Design review of a nanobody against PemK

The target is the growth inhibitor PemK from Acetobacteraceae, and the sequence used here may represent one domain of it.

Target sequence: PLPDPEPGLVISYEFLWSHEADDGQDRGNKIRPALILLVTTENHEKTVWVSPITHTEPNNEIDGVEIPERVRNFLGLDNKRQWIIVNEINSFRWPGIDVYPLVYSSGTYEYGTIPPKLFDIVKNAQSQNSINPIQRNEIR

Starting nanobody sequence: QVQLVESGGGLVQVGGSLRLSCVVSGSFSDDDNVGWYRQAPGKRREMVADIVGGWLTVYAGSVKGRFTISRDNAKKTSYLQMNNVKPEDTGVYYCRLTDDRDYWGQGTQVTVSS

Computed backbone of the complex, before any changes:
């Protein structure tokens, strides 16, 4: 079953990049790890805000936070360098249609939770950016 | 119990600036969501800017780089600084506060003249 969403949790998610949305897409091109930044609740409904994780090094240091090797291992991410991109955000009503199970773990949708110190680094980096989030569709 | 009162609306020329204020009476926690929404005649109310969870600041694409949202927790006040305004910014601007419930102000009119 789906987990209860919490800040710091990394989920398996079909993230929609701003350039993909600009091209007219309503789906991302692939499923990737995504970090939950916040969960807000209105009238017993949860909205989740996520940043994507990518193997592509950001051009500017303020655009992303590298995930240390020890954290990648703990989460079960692959052993390639990866960054949390803090200037791209999707928001969606939980549970979202773009949340997918891990390939080899039927019924599991999450990698795990990042350490609090790394989460604080992400928050500080995000605060340096002016963000237009993409609100994802509830149905397709 | 919680009331929101917007002020600062009015007539502004294209390219000009305007600052909206929203004073909250009642409970105003540091981690409450505060935001500004707007509604043009015949259109849906849309998000302009939000401070989510007290720290995550987001903007509509149409205002990114031109508008700035801020909050003063001591004064229980939210601000929307509108710079380089455009005719499409015309509408009624509503302050929003969300904790467990959703609270709205009565709105303040902003009219951008050409």
């Amino acid at each position: 079953p789906l987990p209860d969403p919490e800040p710091g949790l990394v989920i398996s998610y079909e993230f929609l990049w701003s350039h993909e949305a600009d091209d007219g897409q309503d789906r991302g091109n692939k499923i990737r790890p995504a970090l939950i930044l916040l969960v807000t609740t209105e009238n017993h409904e949860k909205t989740v805000w996520v940043s994507p994780i990518t193997h592509t090094e950001p051009n500017n240091e303020i655009d992303g936070v590298e995930i240390p090797e020890r954290v990648r291992n703990f989460l079960g991410l692959d052993n390639k360098r990866q960054w949390i991109i803090v200037n791209e955000i999707n928001s969606f009503r939980w549970p979202g249609i773009d949340v997918y199970p891990l390939v080899y773990s039927s019924g599991t949708y999450e990698y795990g939770t990042i350490p609090p110190k790394l989460f604080d680094i992400v928050k500080n980096a995000q605060s340096q950016n002016s963000i237009n989030p993409i609100q994802r569709n509830e149905i397709r | 119990q919680v009331q929101l009162v917007e002020s600062g609306g009015g007539l502004v020329q294209v390219g000009g600036s305007l600052r909206l204020s929203c004073v909250v009476s009642g409970s105003f926690s540091d981690d409450d969501n505060v935001g500004w929404y707007r509604q043009a005649p015949g259109k849906r109310r849309e998000m302009v800017a939000d401070i989510v969870g007290g720290w995550l600041t987001v903007y509509a694409g149409s205002v990114k780089g031109r508008f700035t949202i801020s909050r003063d927790n001591a004064k229980k006040t939210s601000y929307l600084q509108m710079n380089n305004v455009k005719p499409e910014d015309t509408g009624v601007y509503y302050c929003r506060l969300t904790d467990d419930r959703d609270y709205w102000g009565q709105g303040t009119q902003v009219t951008v003249s050409s």

Numbering is sequential along each chain and follows no antibody scheme. The site on PemK includes a hydrophobic strand surface (Leu37, Leu38 and Trp49), a neighbouring helix (Phe119, Lys123 and Gln126), a loop from Asn129 to Pro133, and a polar stretch around Glu42.

The starting nanobody engages this site mainly through CDR2. Its Val52, Trp55 and Leu56 cover the strand surface and helix, while its Val58 and Tyr59 lie along the loop. In CDR3, Asp102 sits near target Glu42. Every structure and effect reported here comes from a prediction model, not from measurement. Mutations are always in the binder, and each variant is built on and compared with the baseline, the best design up to that point.

1. With Thr98Asn, binding to the target rises, according to the model. The threonine, in CDR3, has no consistent partner, whereas the asparagine just reaches target Glu42. Elsewhere, binder Leu56 loses its contact with target Ile89. The longer polar side chain may suit this polar stretch, but so light a contact does not clearly explain the gain. Asn98 enters the baseline.

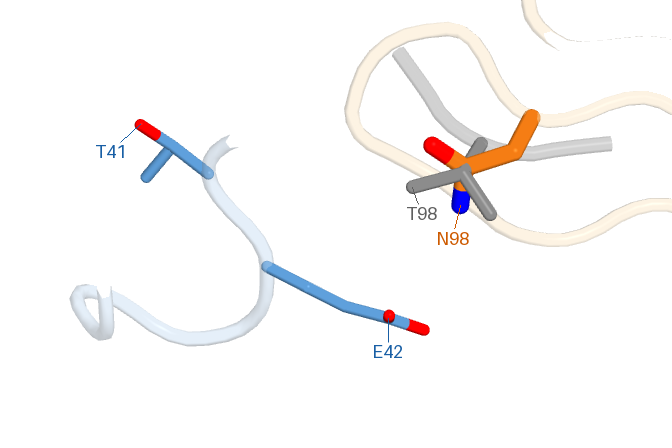
Thr98Asn beside target Thr41 and Glu42, with the old side chain in gray, the new one in orange and target residues in blue. Here and below, any dashes link polar atoms that lie close in one sampled model; the description keeps to bonds found in a majority of the models.

2. Gly53Tyr, Leu56Arg and Tyr59Phe modify CDR2, and predicted affinity falls sharply. In the baseline, Gly53 grazes target Leu38, Leu56 rests against target Leu38, Trp49 and Gln126, and Tyr59 lies against target Ser130 while pairing its backbone with Ile131. The variant cannot be placed reliably. A charge on the hydrophobic surface or a ring replacing glycine could each be responsible. The baseline stands.

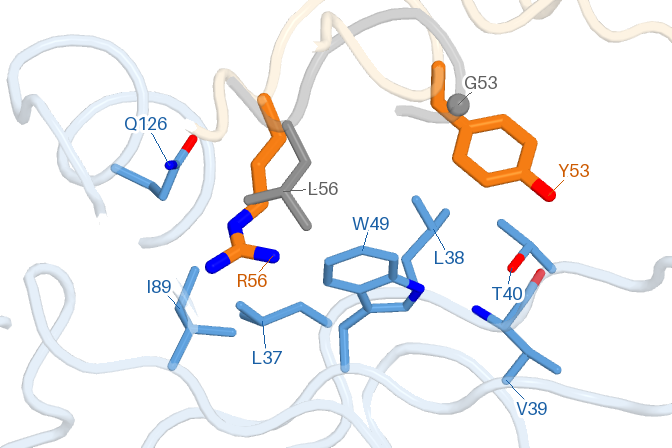
Leu56Arg and Gly53Tyr overlaid on the baseline pose, near target Leu38, Trp49, Ile89 and Gln126.

3. Following Val52Ile, Tyr59Lys and Asp102Gln, the target is expected to be bound far more weakly than by the baseline. Val52 normally sits against target Leu38 and Trp49, Tyr59 follows the target loop, and Asp102 faces the like charge of target Glu42. The model finds no dependable arrangement for the variant. Any benefit from removing that charge appears to be outweighed, though the cause cannot be singled out. None of these mutations is kept.

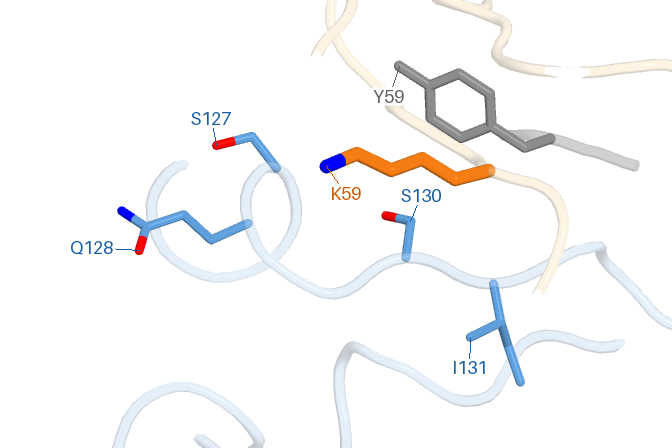
Tyr59Lys with target Ser127, Gln128, Ser130 and Ile131.

4. Computed affinity following Leu56Asn turns out much lower. The leucine contacts target Leu38, Trp49 and Gln126, and with asparagine in its place the binding mode becomes uncertain. The two side chains are similar in size, so this single mutation points to polarity: an amide is costly to bury against nonpolar groups that cannot replace its hydrogen bonds to water. Leu56 stays.

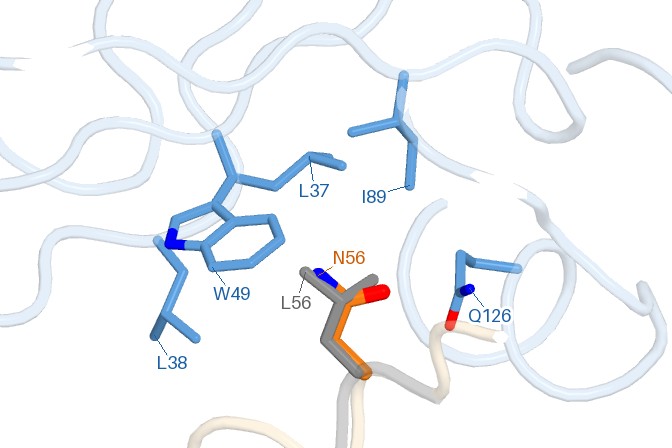
Leu56Asn overlaid on the baseline pose, among target Leu37, Leu38, Trp49, Ile89 and Gln126.

5. For the Leu56Ile and Tyr59Thr variant, modelled binding shows a large loss relative to the baseline. No trustworthy complex emerges, so it is unclear what becomes of the leucine's contacts around target Trp49 or the tyrosine's with target Ser130 and Ile131. Isoleucine preserves hydrophobicity but branches closer to the backbone, which suggests that shape may also matter at position 56. The threonine could contribute too, and both are dropped.

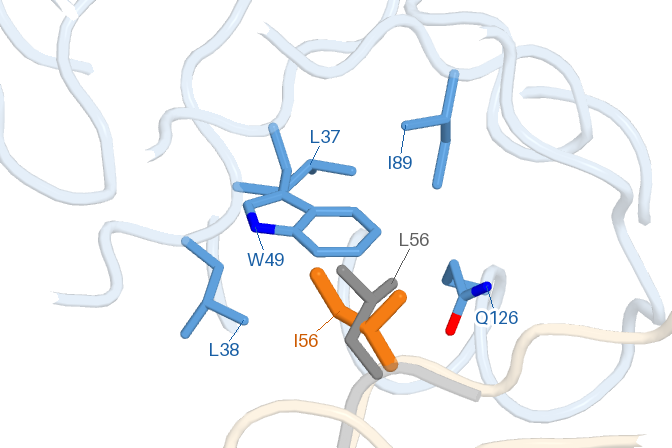
Leu56Ile with target Leu38, Trp49, Ile89 and Gln126.

6. With Thr57Leu and Tyr59Ile, predicted binding rises. Thr57 makes a hydrogen bond through its backbone to target Gln126, whereas Leu57 leans on target Ser130 and bonds to the backbone of Ile131. Ile59 retains the tyrosine's contacts with those same two residues, and binder Leu56 regains target Ile89. Two CDR2 positions now pair with the target's main chain, a strand-like arrangement that plausibly explains the gain. Both mutations join Asn98 in the baseline.

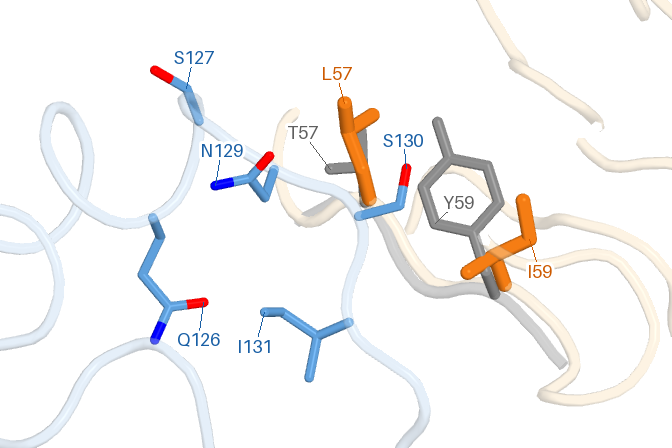
Thr57Leu and Tyr59Ile alongside target Gln126, Ser127, Asn129, Ser130 and Ile131.

7. Val52Gln and Leu56Phe alter the binder, and its computed affinity falls steeply. Both original residues press against target Leu38 and Trp49, with Leu56 also reaching target Ile89. The variant has no well-defined position on PemK. A polar amide and a larger, rigid ring could each disturb this aliphatic packing, but their effects are not separated. The baseline is unchanged.

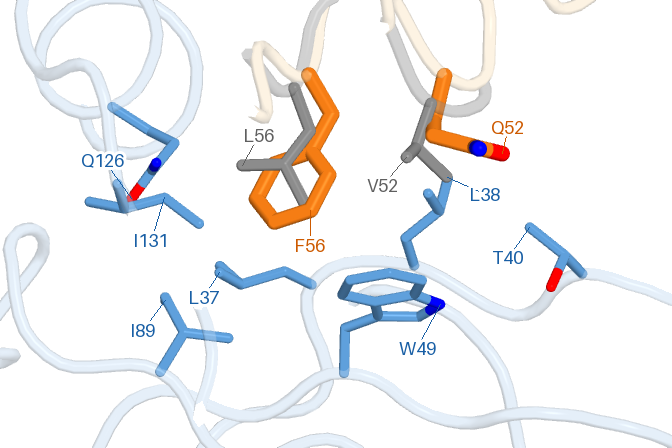
Val52Gln and Leu56Phe near target Leu38, Thr40, Trp49 and Ile89.

8. Following Leu56Tyr and Asp100Thr, the target is predicted to be bound much less well than by the baseline. Asp100, in CDR3, only brushes target Thr41, while Leu56 nestles among target Leu38, Trp49 and Ile89. The new complex is too uncertain to read contacts from. Given the earlier variants at position 56, the bulky tyrosine is the likelier cause. Neither mutation is retained.

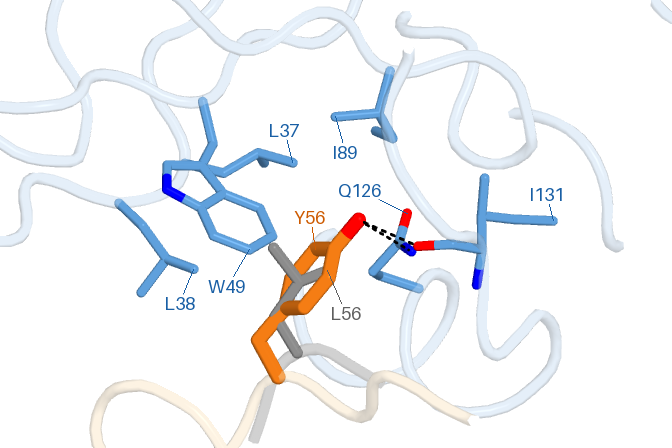
Leu56Tyr with target Leu38, Trp49, Ile89 and Ile131.

9. Modelled affinity following Leu57Ile turns out lower. The leucine's packing against target Ser130 and backbone bond with Ile131 give way to glancing contacts with target Gln126, Asn129, Ser130 and Ile131. Binder Lys64 gains a hydrogen bond to the backbone of target Ser130, apparently without compensating. Branching next to the main chain may hinder pairing here, since the original threonine shares that shape and also lacks the Ile131 bond. Leu57 stays.

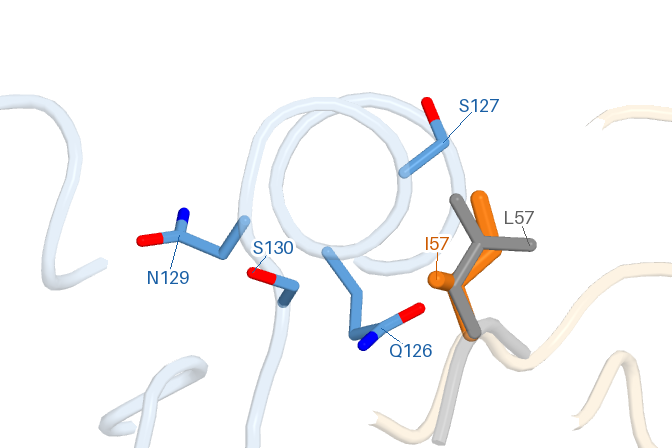
Leu57Ile beside target Gln126, Ser127, Asn129 and Ser130.

10. For the Asn33Gln and Asp100Tyr variant, the predicted result is a loss of binding relative to the baseline. Asn33, in CDR1, lightly touches target Thr40, as Asp100 does target Thr41. Neither replacement holds a consistent contact despite being larger, so added bulk seems to offer nothing at this edge of the site. Both are discarded.

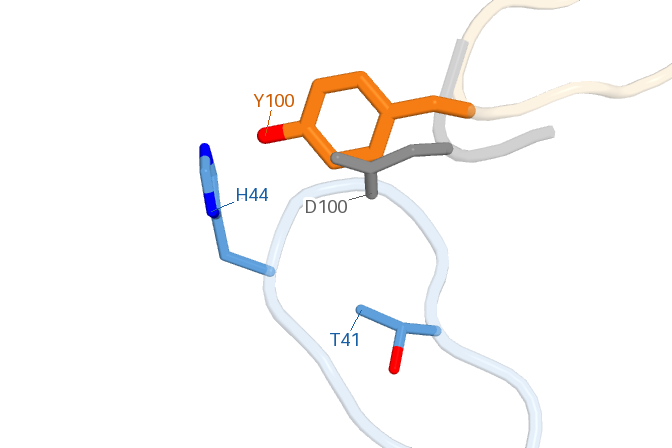
Asp100Tyr with target Thr41 and His44.

11. With Gly53Leu and Arg96Ser, binding drops heavily in the model. The baseline has Gly53 close to target Leu38 and a salt bridge from Arg96, in CDR3, to target Glu42. The variant yields no reliable binding geometry. Serine cannot form that salt bridge, and leucine may crowd the target strand or restrict the CDR2 turn, so either could account for the loss. The baseline stands.

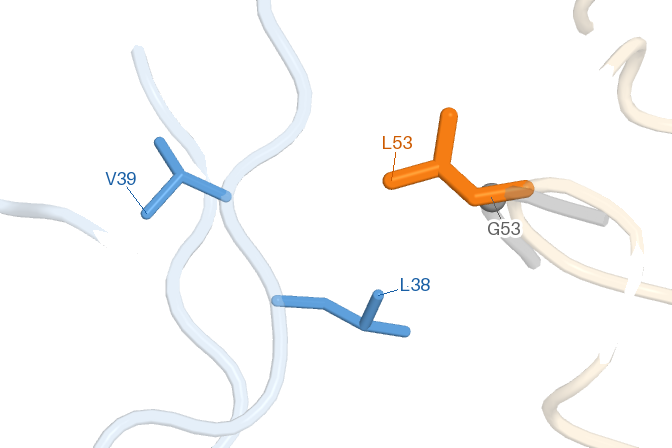
Gly53Leu next to target Leu38 and Val39.

12. Gly53Asn, Ile59Val and Asp102Glu modify the binder, and its expected affinity falls. Asn53 makes fuller contact with target Leu38 than glycine does. Val59 keeps the contacts with target Ser130 and Ile131 and adds a backbone hydrogen bond to Asn132, while Glu102 no longer sits steadily near target Glu42. These changes look harmless or helpful and do not explain the decline. None is carried forward.

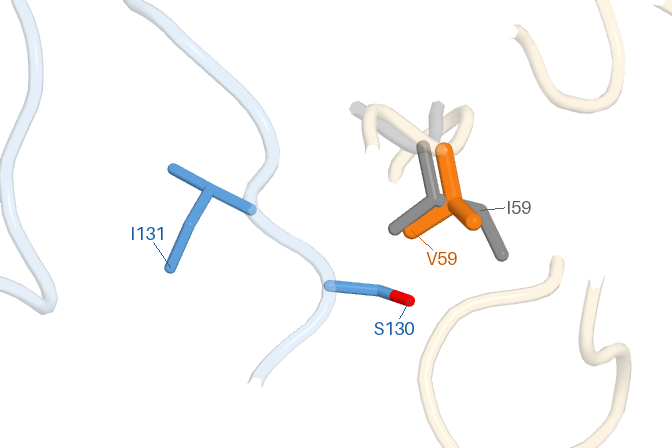
Ile59Val with target Ser130 and Ile131.

13. Following Leu57Ile, Ile59Tyr and Asp102Ser, the target is predicted to be bound about as well as by the baseline. Ile57 again loses the backbone bond with target Ile131, while Tyr59 preserves its own. Ser102 replaces a like-charge encounter with a hydrogen bond to target Glu42. New backbone hydrogen bonds also link binder Gly61 to target Asn132 and binder Asp100 to target Asn43. Since Leu57Ile alone is unfavourable, the other two mutations together appear to offset it. The baseline is kept.

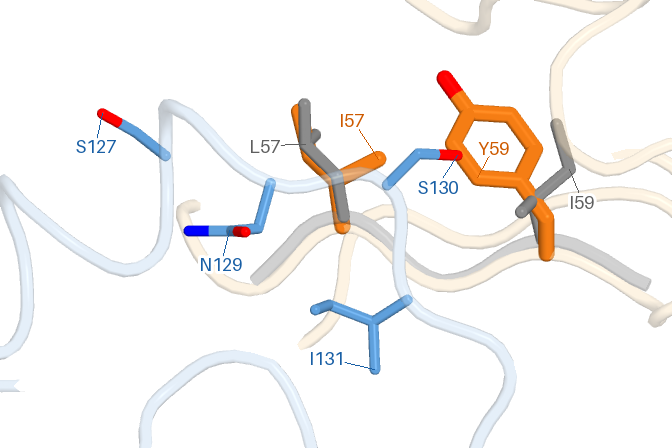
Leu57Ile and Ile59Tyr alongside target Ser127, Asn129, Ser130 and Ile131.

14. Computed affinity following Trp55Tyr and Arg96His turns out far lower. Trp55 spans target Leu37, Leu38, Lys123 and Gln126. The smaller tyrosine keeps the helix contacts and bonds to the backbone of target Leu37, but gives up packing against both leucines. His96 loses the salt bridge with target Glu42, and binder Leu56 picks up target Ile131. Lost hydrophobic cover and lost charge pairing are both plausible causes. Trp55 and Arg96 remain.

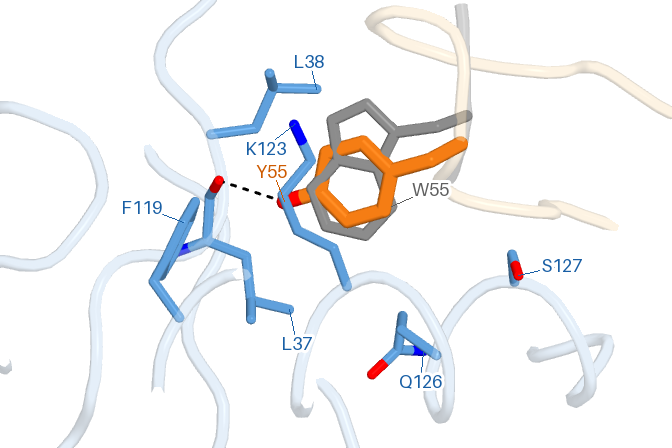
Trp55Tyr among target Leu37, Leu38, Phe119, Lys123 and Gln126.

15. For the Asn33Thr, Asp100Gly and Asp102Gly variant, modelled binding shows a large gain over the baseline. Thr33 touches target Thr40 as lightly as the asparagine does. Gly100 exchanges a faint contact with target Thr41 for a main-chain hydrogen bond with Asn43, and Gly102 only skims target Glu42, without the aspartate's like charge. Binder Asn98 also gains a bond to the backbone of target Thr41. A less acidic, more flexible CDR3 probably settles closer to this stretch, although no single mutation can be credited. All three enter the baseline.

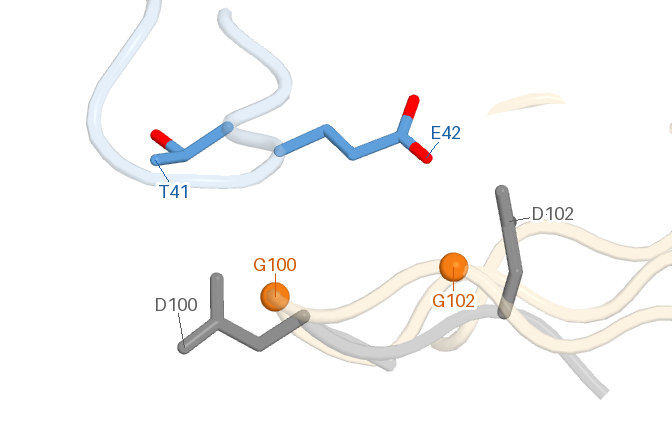
Asp100Gly and Asp102Gly near target Thr41 and Glu42.

16. With Leu57Pro and Asn98Asp, predicted binding drops sharply. Pro57 retains the contacts with target Ser130 and Ile131 and adds Ser127. Asn98 rests against target Glu42 and bonds to the Thr41 backbone, whereas Asp98 loses that bond and brings a negative charge beside the glutamate. Repulsion is the more visible explanation, but strain from proline cannot be excluded. Neither mutation is adopted.

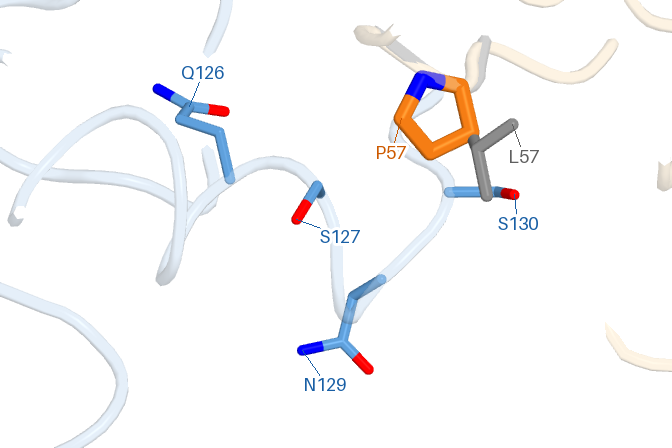
Leu57Pro beside target Gln126, Ser127, Asn129 and Ser130.

17. Gly53Leu, Trp55Asp and Gly102Lys alter the binder, and its computed affinity falls by a wide margin. In the baseline, Gly53 and Gly102 make slight contact with target Leu38 and Glu42 respectively, and Trp55 bridges the target's strand and helix. The model cannot settle on a placement for the variant. Exchanging a broad aromatic ring for a small acid over target Leu37 and Leu38 is probably costly, though the other mutations may contribute. The baseline stands.

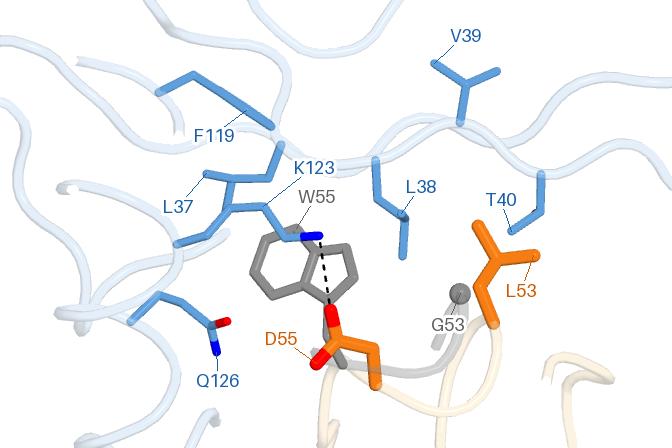
Trp55Asp and Gly53Leu with target Leu37, Leu38, Phe119, Lys123 and Gln126.

The best design overall is variant 15, which carries Asn33Thr, Thr57Leu, Tyr59Ile, Thr98Asn, Asp100Gly and Asp102Gly. It is predicted to bind far better than the starting nanobody, and its interface is modelled with confidence.

Final nanobody sequence: QVQLVESGGGLVQVGGSLRLSCVVSGSFSDDDTVGWYRQAPGKRREMVADIVGGWLLVIAGSVKGRFTISRDNAKKTSYLQMNNVKPEDTGVYYCRLNDGRGYWGQGTQVTVSS

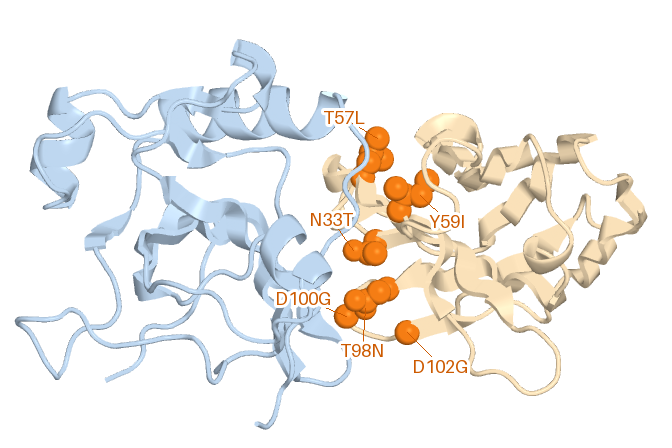
The whole final complex, with PemK in pale blue, the nanobody in pale orange and side chains that differ from the start as orange spheres.

The predictions favour a hydrophobic CDR2 centre, with binder Val52, Trp55 and Leu56 covering target Leu37, Leu38, Trp49 and the adjacent helix. The evidence is strongest for leucine at position 56: every variant that replaces it fares far worse, although only asparagine is tested alone. Polar or charged replacements in this centre are best avoided. So are side chains at binder Gly53, with the caveat that these appear only alongside other mutations.

Along the target loop, the predictions favour backbone pairing from binder positions 57 and 59 to target Ile131, with binder Val58 against target Pro133. Leucine is preferred to isoleucine at 57, whereas tyrosine, isoleucine and valine all maintain the pairing at 59.

Around target Glu42, the favoured CDR3 offers a positive Arg96 for the salt bridge, a neutral hydrogen-bond donor in Asn98, and small, uncharged residues at 100 and 102, both glycine in the best design. Acidic side chains close to that glutamate are the main thing to avoid there.